Engineer: What surface of the target does the binder cover?

Analyst: Several strands and adjoining loops of a LytTR family transcriptional regulator from a Saprospiraceae bacterium. All structures and outcomes here are computed, with each mutation's effect inferred from a model's rating of the interface rather than measured.

Engineer: The target sequence is: MHKDRIALSNGNGFMFRPIQELMYCVADGSYTRLYFYPDFKYLVTKSLGQLEALLSDSGFLRIHKSHLINMVYVEEVKNQSVHLVIMKNGEELNYSRNKKYEILDYFNKPSDGQAEDRLWAK

The starting design, a 90-residue minibinder, is: GAEERLELLRLLADTLGNTFKAEGADTPDNRALVSELANVSDDPAAQIKVIKKTMAVLKKFKPKTEPGKELKNQITGGLAFLLAAAKAAQ

Predicted complex (target, then binder):
């Protein structure tokens, strides 16, 4: 089993966070801000596109030019008058209309939630 | 261990180089410093030397943006940790 941890330098040294705690990534100019459950955020110099490629097998979906999200942390999808996902921390993120069916299809797949808690990979 | 220090030094070098580019500070001297940091040997004395040189440059570096200031703090803290680790390995 491969469990990826991200090395994050801070003012006191390094911390190591599991990718499974990463809820979403938001583009911030030339940088990207990472949001870890429940309330830790961190700035990296990788682009959202680079992160999308690195996280492609980890349950992340690019839902907007500025948003890459971990679908496990989606609490609600609003798809009528507004196009928003609501994340487990309460954050509301816009999604592009051309991503609507991709997002909804995720929730139409048969769920194996208990098995999913510890496995992807490959 | 020495392998882990090198991996983290390369991570910080990559982050520093990207920060210089994004903040308009991608000078030949700064590129050379980033390369020196990324390619340092596993010799603790060599690591101490390049880390101290990098921290001195960072002290003078004035990022233009709040994200740039945040990254400067992150890199400085990581370098200070690795400096202490390299000194302990001598």
């Amino acid at each position: 089993m491969h469990k990826d941890r991200i090395a994050l330098s801070n003012g006191n040294g390094f911390m190591f966070r599991p990718i499974q705690e990463l809820m979403y990534c938001v583009a911030d100019g030339s940088y990207t801000r990472l949001y870890f459950y429940p309330d830790f955020k961190y700035l990296v110099t990788k682009s959202l596109g680079q992160l999308e490629a690195l996280l492609s097998d980890s349950g992340f979906l690019r839902i907007h030019k500025s948003h890459l999200i971990n679908m496990v942390y989606v609490e609600e999808v609003k798809n009528q008058s507004v196009h928003l996902v609501i994340m487990k921390n309460g954050e509301e993120l816009n999604y592009s209309r051309n991503k609507k069916y991709e997002i909804l299809d995720y929730f139409n797949k048969p769920s194996d939630g208990q098995a999913e808690d510890r496995l992807w990979a490959k | 261990g020495a392998e882990e220090r090198l991996e983290l030094l390369r991570l910080l070098a990559d982050t520093l180089g990207n920060t210089f580019k994004a903040e308009g500070a991608d000078t030949p001297d700064n590129r050379a410093l980033v390369s020196e940091l990324a390619n340092v040997s596993d010799d603790p004395a060599a690591q101490i030397k390049v880390i101290k040189k990098t921290m001195a440059v960072l002290k003078k570096f004035k990022p233009k943006t709040e994200p740039g200031k945040e990254l400067k703090n992150q890199i400085t803290g990581g370098l200070a940790f690795l400096l202490a680790a390299a000194k302990a390995a001598q």

How do they meet?

Analyst: Through the binder's helices 1 and 4. Its L8, L12, F81 and L82 gather around the target's F14, while A22, P67 and L71 lie against the target's Y31.

Engineer: What does L8P/E70R do to the binder?

Analyst: It scores far below the start, and the model cannot place it reliably. In helix 1, L8 rests on the target's F14; in helix 4, E70 forms a salt bridge with the target's R33. Proline may disrupt the helix and arginine may repel R33, but the effects cannot be separated.

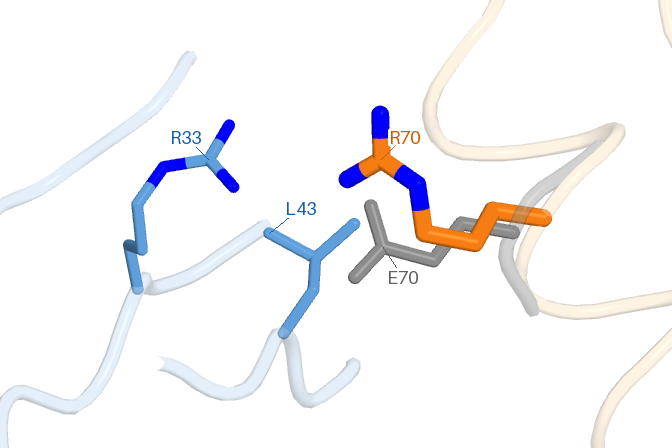
E70R near the target's R33 and L43, with the old side chain gray, the new orange and target residues blue. Only one of the repeated predictions is pictured each time, with dashes for its possible hydrogen bonds; only those that persist from model to model count as bonds in the text.

Engineer: And L11M, in helix 1?

Analyst: It is predicted to be neutral. Leucine touches the target's A7, and the flexible methionine also reaches F14, to no evident benefit. The start remains the incumbent, the best design so far.

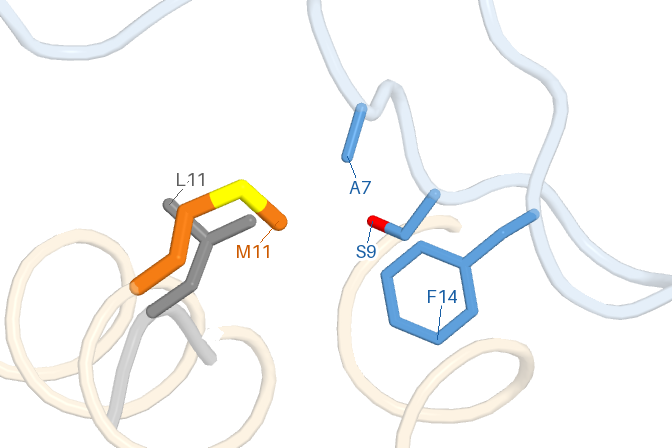
L11M beside the target's A7, S9 and F14.

Engineer: How about E70A/Q74E, both in helix 4?

Analyst: That comes out far behind in the prediction, with no dependable binding arrangement. Alanine cannot make the salt bridge. The incumbent's Q74 hydrogen-bonds with the target's S9, Y42 and the backbone of L43, and glutamate lacks its side-chain donor, so either mutation could be costly.

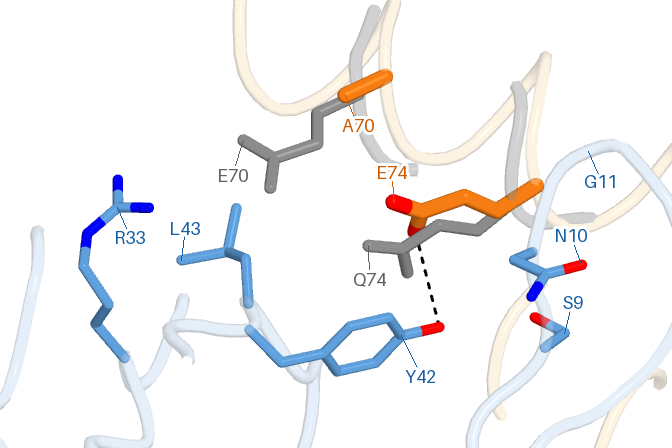
Q74E and E70A with the target's S9, R33, Y42 and L43.

Engineer: What about G78S, further along that helix?

Analyst: It is inferior by the score. Glycine only grazes the target's S9, N10, G13 and F14. Serine hydrogen-bonds to the N10 and G13 backbones and touches F14, but the binder's Q74 loses its bond to L43. Even a small side chain may crowd this spot.

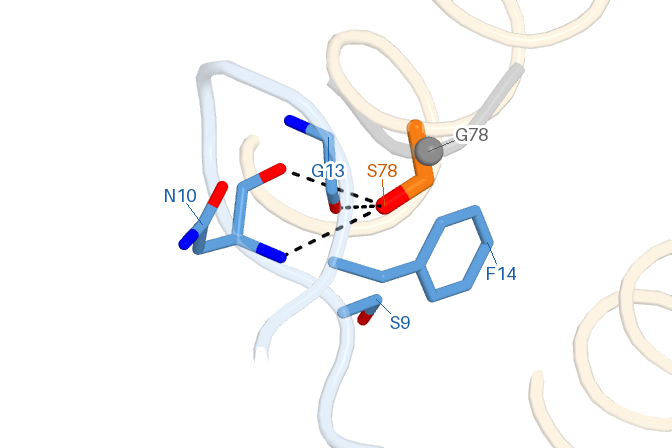
G78S among the target's S9, N10, G13 and F14.

Engineer: Where does L11Q/N18D land?

Analyst: Ahead in the prediction, so it becomes the incumbent. Q11 replaces a nonpolar contact with a hydrogen bond to the backbone of the target's A7. D18, also in helix 1, keeps asparagine's hydrogen bond and packing with the target's T45, while the binder's E23 loses its bond to Y31. The new backbone bond may help, though neither mutation appears alone.

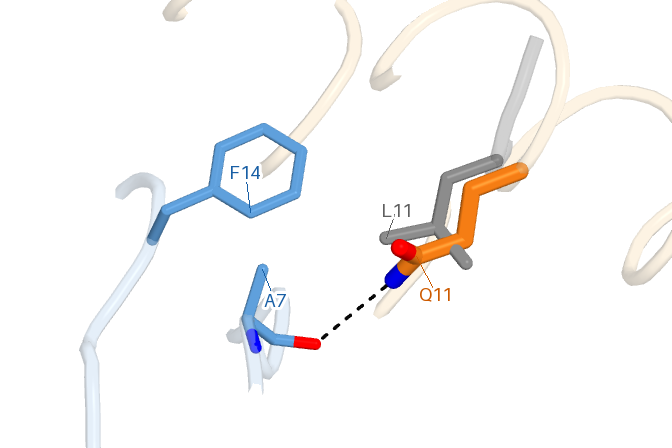
L11Q beside the target's A7 and F14.

Engineer: What does T15E/L71I do on top of that?

Analyst: It is predicted to bind more tightly, and both mutations carry forward. In helix 1, E15 lies against the target's T45, which threonine only brushes. In helix 4, I71 keeps leucine's contacts with Y31, L43 and T45 and adds V44. The binder's E23 also regains its bond to Y31. A closer fit around T45 could explain the pair's gain.

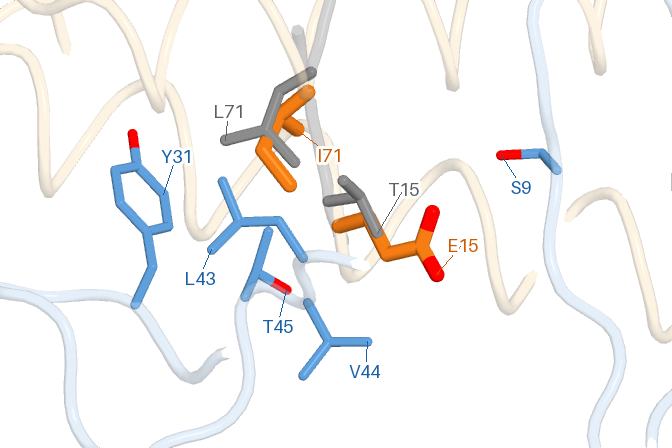
L71I and T15E with the target's Y31, L43, V44 and T45.

Engineer: And E7K/L82W?

Analyst: That pair scores below the incumbent. Position 7 has no lasting target contact with either residue, and W82 meets the target's F14 as leucine does. The binder's L8 gains contact with F16, but E15 leaves T45. The bulky ring may shift the fit, although the charge reversal could also matter.

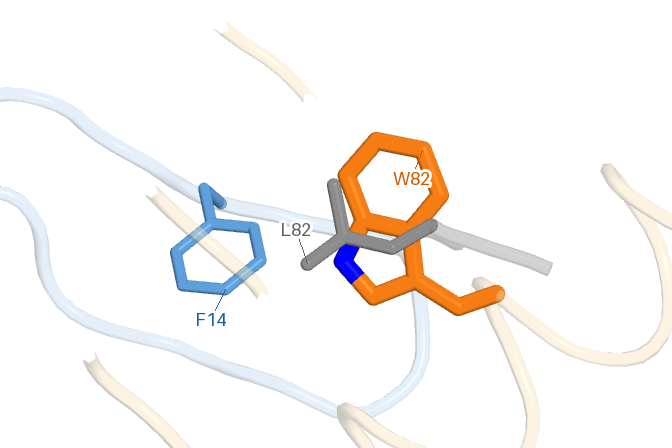
L82W against the target's F14.

Engineer: How does E7P/E70A fare?

Analyst: It comes out level, so the incumbent stays. P7 remains clear of the target, while A70 gives up the R33 salt bridge and hardly reaches L43. The binder's P67 picks up L43, and I71 loses V44. The bridge looks dispensable here, which casts suspicion on Q74E in the earlier pair, though the background differs.

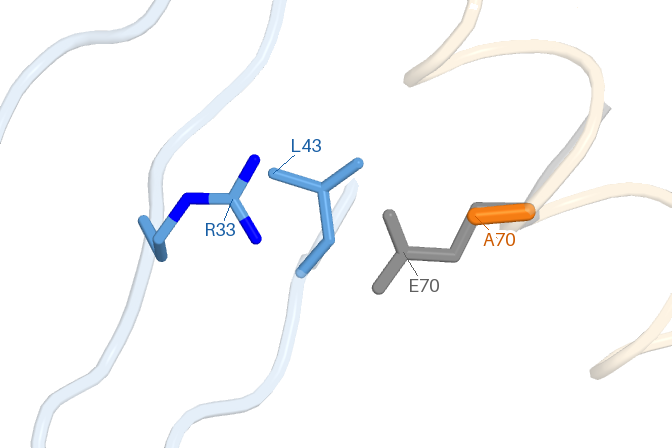
E70A near the target's R33 and L43.

Engineer: What happens with Q11W?

Analyst: It is predicted to be strongly deleterious. Tryptophan leans on the target's S9 and F14 but gives up glutamine's bond to the A7 backbone. A new hydrogen bond from the binder's E15 to T45 does not compensate. Both the ring's bulk and the lost bond may contribute.

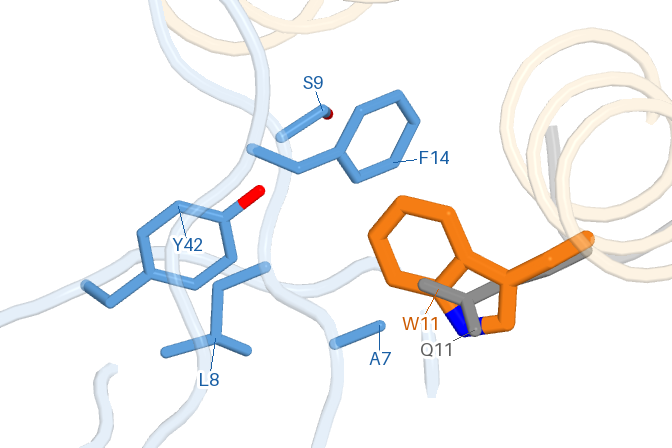
Q11W with the target's A7, S9 and F14.

Engineer: And Q11M/E15D?

Analyst: The design is inferior to the incumbent by the score. M11 trades the A7 backbone bond for nonpolar contact with the target's A7 and F14, while D15 stays against T45 and adds a hydrogen bond to it. This fits a preference for glutamine at 11, but shortening residue 15 may also cost something.

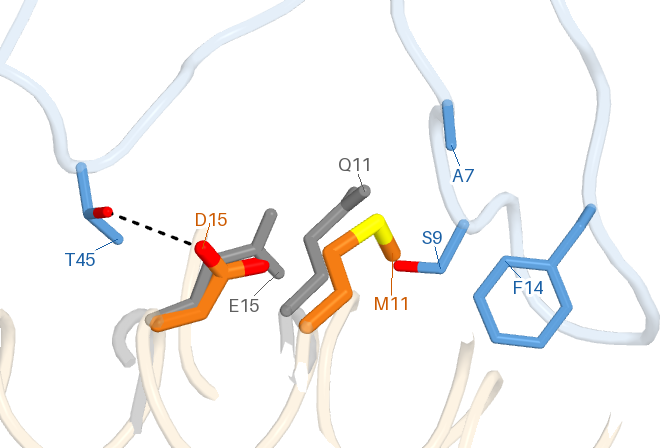
Q11M and E15D with the target's A7, F14 and T45.

Engineer: What about P67Q, in helix 4?

Analyst: It scores above the incumbent and takes its place. Proline touches only the target's Y31. Glutamine keeps that contact, extends to L43 and D28, and hydrogen-bonds with D28. Its reach and an amide able to donate to a carboxylate probably account for the gain.

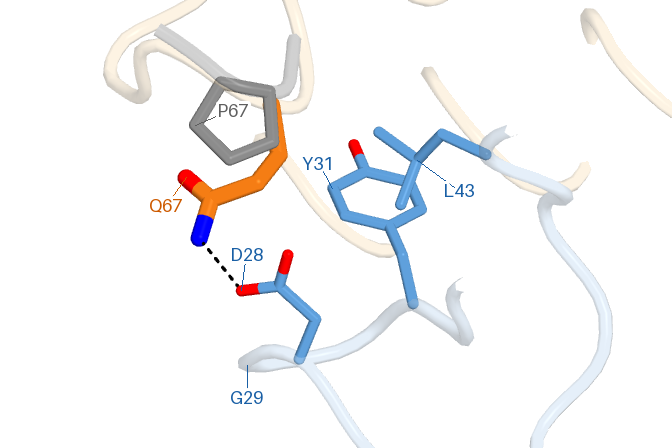
P67Q with the target's D28, Y31 and L43.

Engineer: How does M55R/G78A compare?

Analyst: It falls behind in the prediction. Position 55, in helix 3, stays away from the target before and after. Unlike glycine, A78 presses on the target's S9 and F14 and forms a backbone-to-backbone hydrogen bond with N10, but the binder's Q74 loses its backbone bond with S9. As with serine, filling this space seems to disturb Q74, though R55 may share the blame.

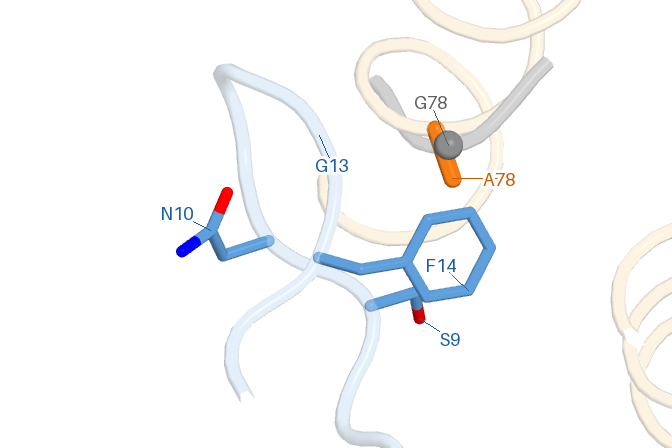
G78A among the target's S9, N10, G13 and F14.

Engineer: And Q67F/L82V?

Analyst: Binding is predicted to be much weaker. F67 covers the same target residues as glutamine but cannot hydrogen-bond to D28, and the shorter V82 scarcely reaches F14. The binder's Q74 gains packing with S9, while E15 slips off T45. Both ends of the interface lose something, so either mutation may be responsible.

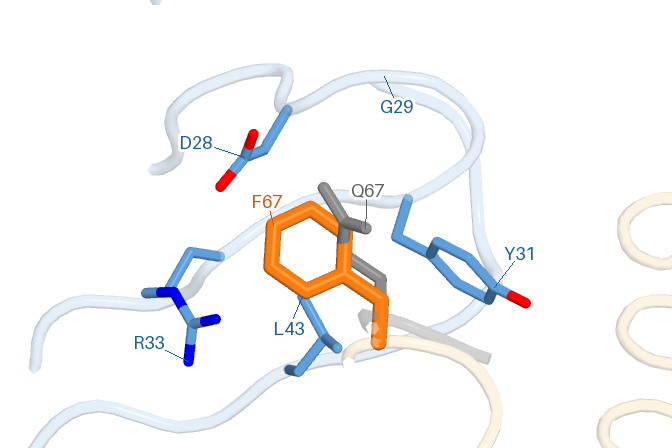
Q67F with the target's D28, Y31 and L43.

Engineer: What does L12F/E70K give?

Analyst: A design far inferior by the score, whose position on the target is uncertain. Phenylalanine might overcrowd the spot where L12 meets the target's F14, and lysine puts a positive charge near R33. Since alanine is tolerated at 70, repulsion is a likelier problem there than the missing bridge.

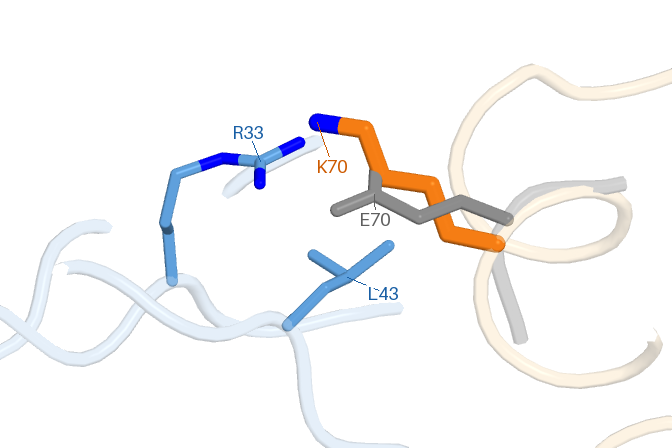
E70K, laid onto the earlier design's pose, near the target's R33 and L43.

Engineer: What about E15V/A22S, both in helix 1?

Analyst: Together they are predicted to be highly deleterious. V15 all but loses glutamate's contact with the target's T45, and S22 sits against Y31 as alanine does. Both residues favor helices less than those they replace, but the contacts alone hardly explain so large a drop.

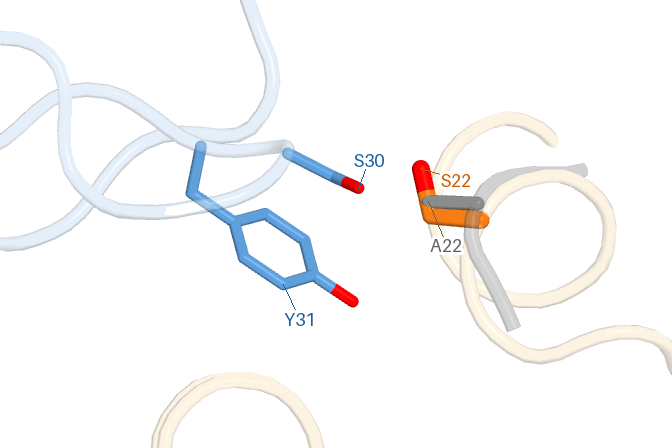
A22S beside the target's S30 and Y31.

Engineer: And D18Y/Q74W?

Analyst: It scores far below the incumbent. Y18 exchanges the hydrogen bond to the target's T45 for bonds to the S30 and S47 backbones, and spreads over Y31, T45 and K46. W74 keeps the backbone bond with S9 and touches N10, Y42 and L43, but loses glutamine's hydrogen bonds to the latter two. Broader contact apparently cannot replace the original polar pairings.

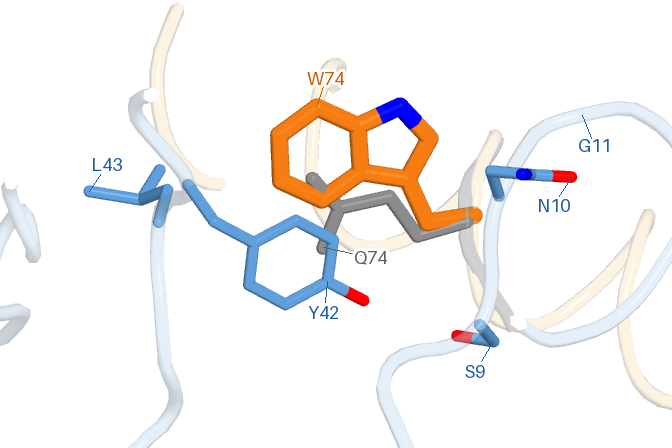
Q74W with the target's S9, N10, Y42 and L43.

Engineer: How does Q74K/F81Y do?

Analyst: It trails far behind in the prediction. K74 lies along the target's S9, N10 and Y42 with none of glutamine's hydrogen bonds. Y81, in helix 4, retains phenylalanine's contacts with G13 and F14. That points toward position 74, without clearing the added hydroxyl.

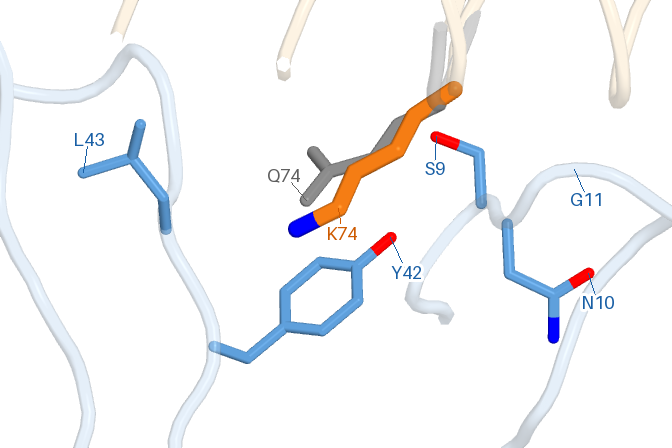
Q74K with the target's S9, N10, Y42 and L43.

Engineer: And Q74R/L82P?

Analyst: That design is predicted to bind far more weakly. R74 preserves the bonds to the target's Y42 and L43 but not S9, which instead bonds to the binder's E15. P82 and its neighbor F81 both lose the target's F14, and F81 also leaves G13. Proline probably distorts helix 4, so arginine's own effect is unclear.

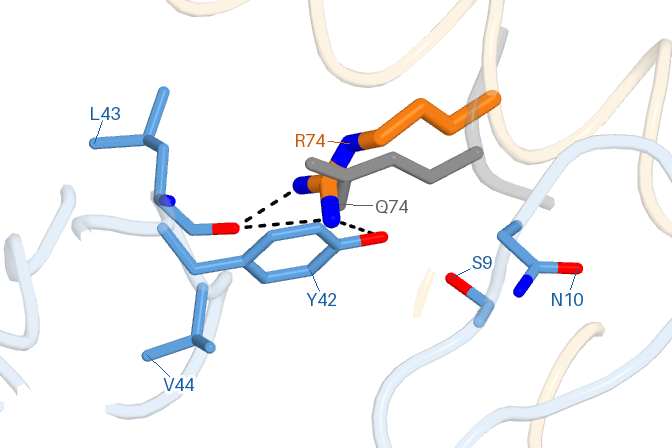
Q74R with the target's S9, Y42 and L43.

Engineer: What about L12G/F81M?

Analyst: It scores below the incumbent. G12 has no side chain to reach the target's F14, while M81 keeps phenylalanine's contacts with G13 and F14. Thinner hydrophobic cover and a more flexible helix 1 are plausible causes, although methionine may also fit less well.

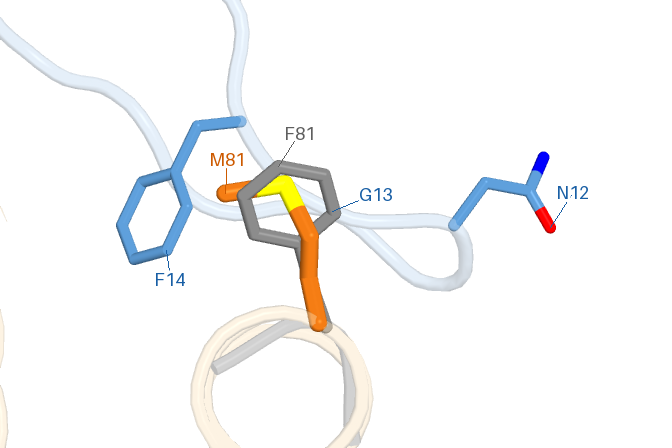
F81M beside the target's N12, G13 and F14.

Engineer: Which design is best overall?

Analyst: The one carrying L11Q/T15E/N18D/P67Q/L71I, which scores far above the start and has a confidently predicted interface. Its sequence is: GAEERLELLRQLADELGDTFKAEGADTPDNRALVSELANVSDDPAAQIKVIKKTMAVLKKFKPKTEQGKEIKNQITGGLAFLLAAAKAAQ

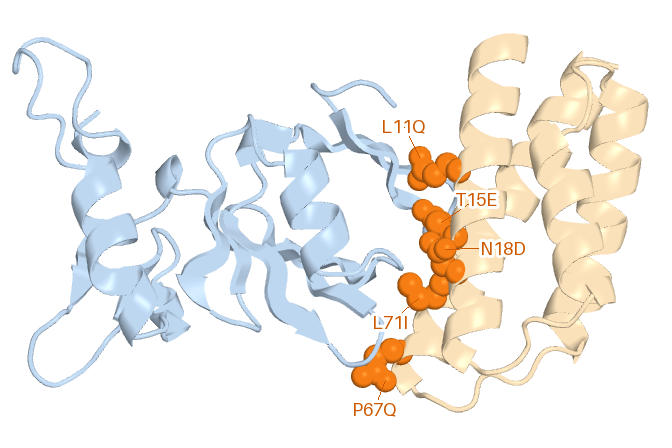
The final complex, with the target pale blue, the binder pale orange and side chains that differ from the start as orange spheres.

Engineer: So what does this target want from a binder?

Analyst: The predictions favor hydrophobic cover for the target's F14, from the binder's L8, L12, F81 and L82, and nonpolar contact with Y31, from A22 and I71. Around these they favor well-placed polar groups: Q11 to the A7 backbone, Q67 to D28, Q74 to S9, Y42 and L43, and E15 and D18 beside T45. The salt bridge from E70 appears optional.

They disfavor tryptophan at 11 and serine at 78, where glycine seems best. With less certainty, since those mutations come in pairs, they argue against replacing Q74, a positive charge at 70, proline at 8 or 82, and resizing the leucines around F14. Added contacts often fail to pay when they displace an existing hydrogen bond.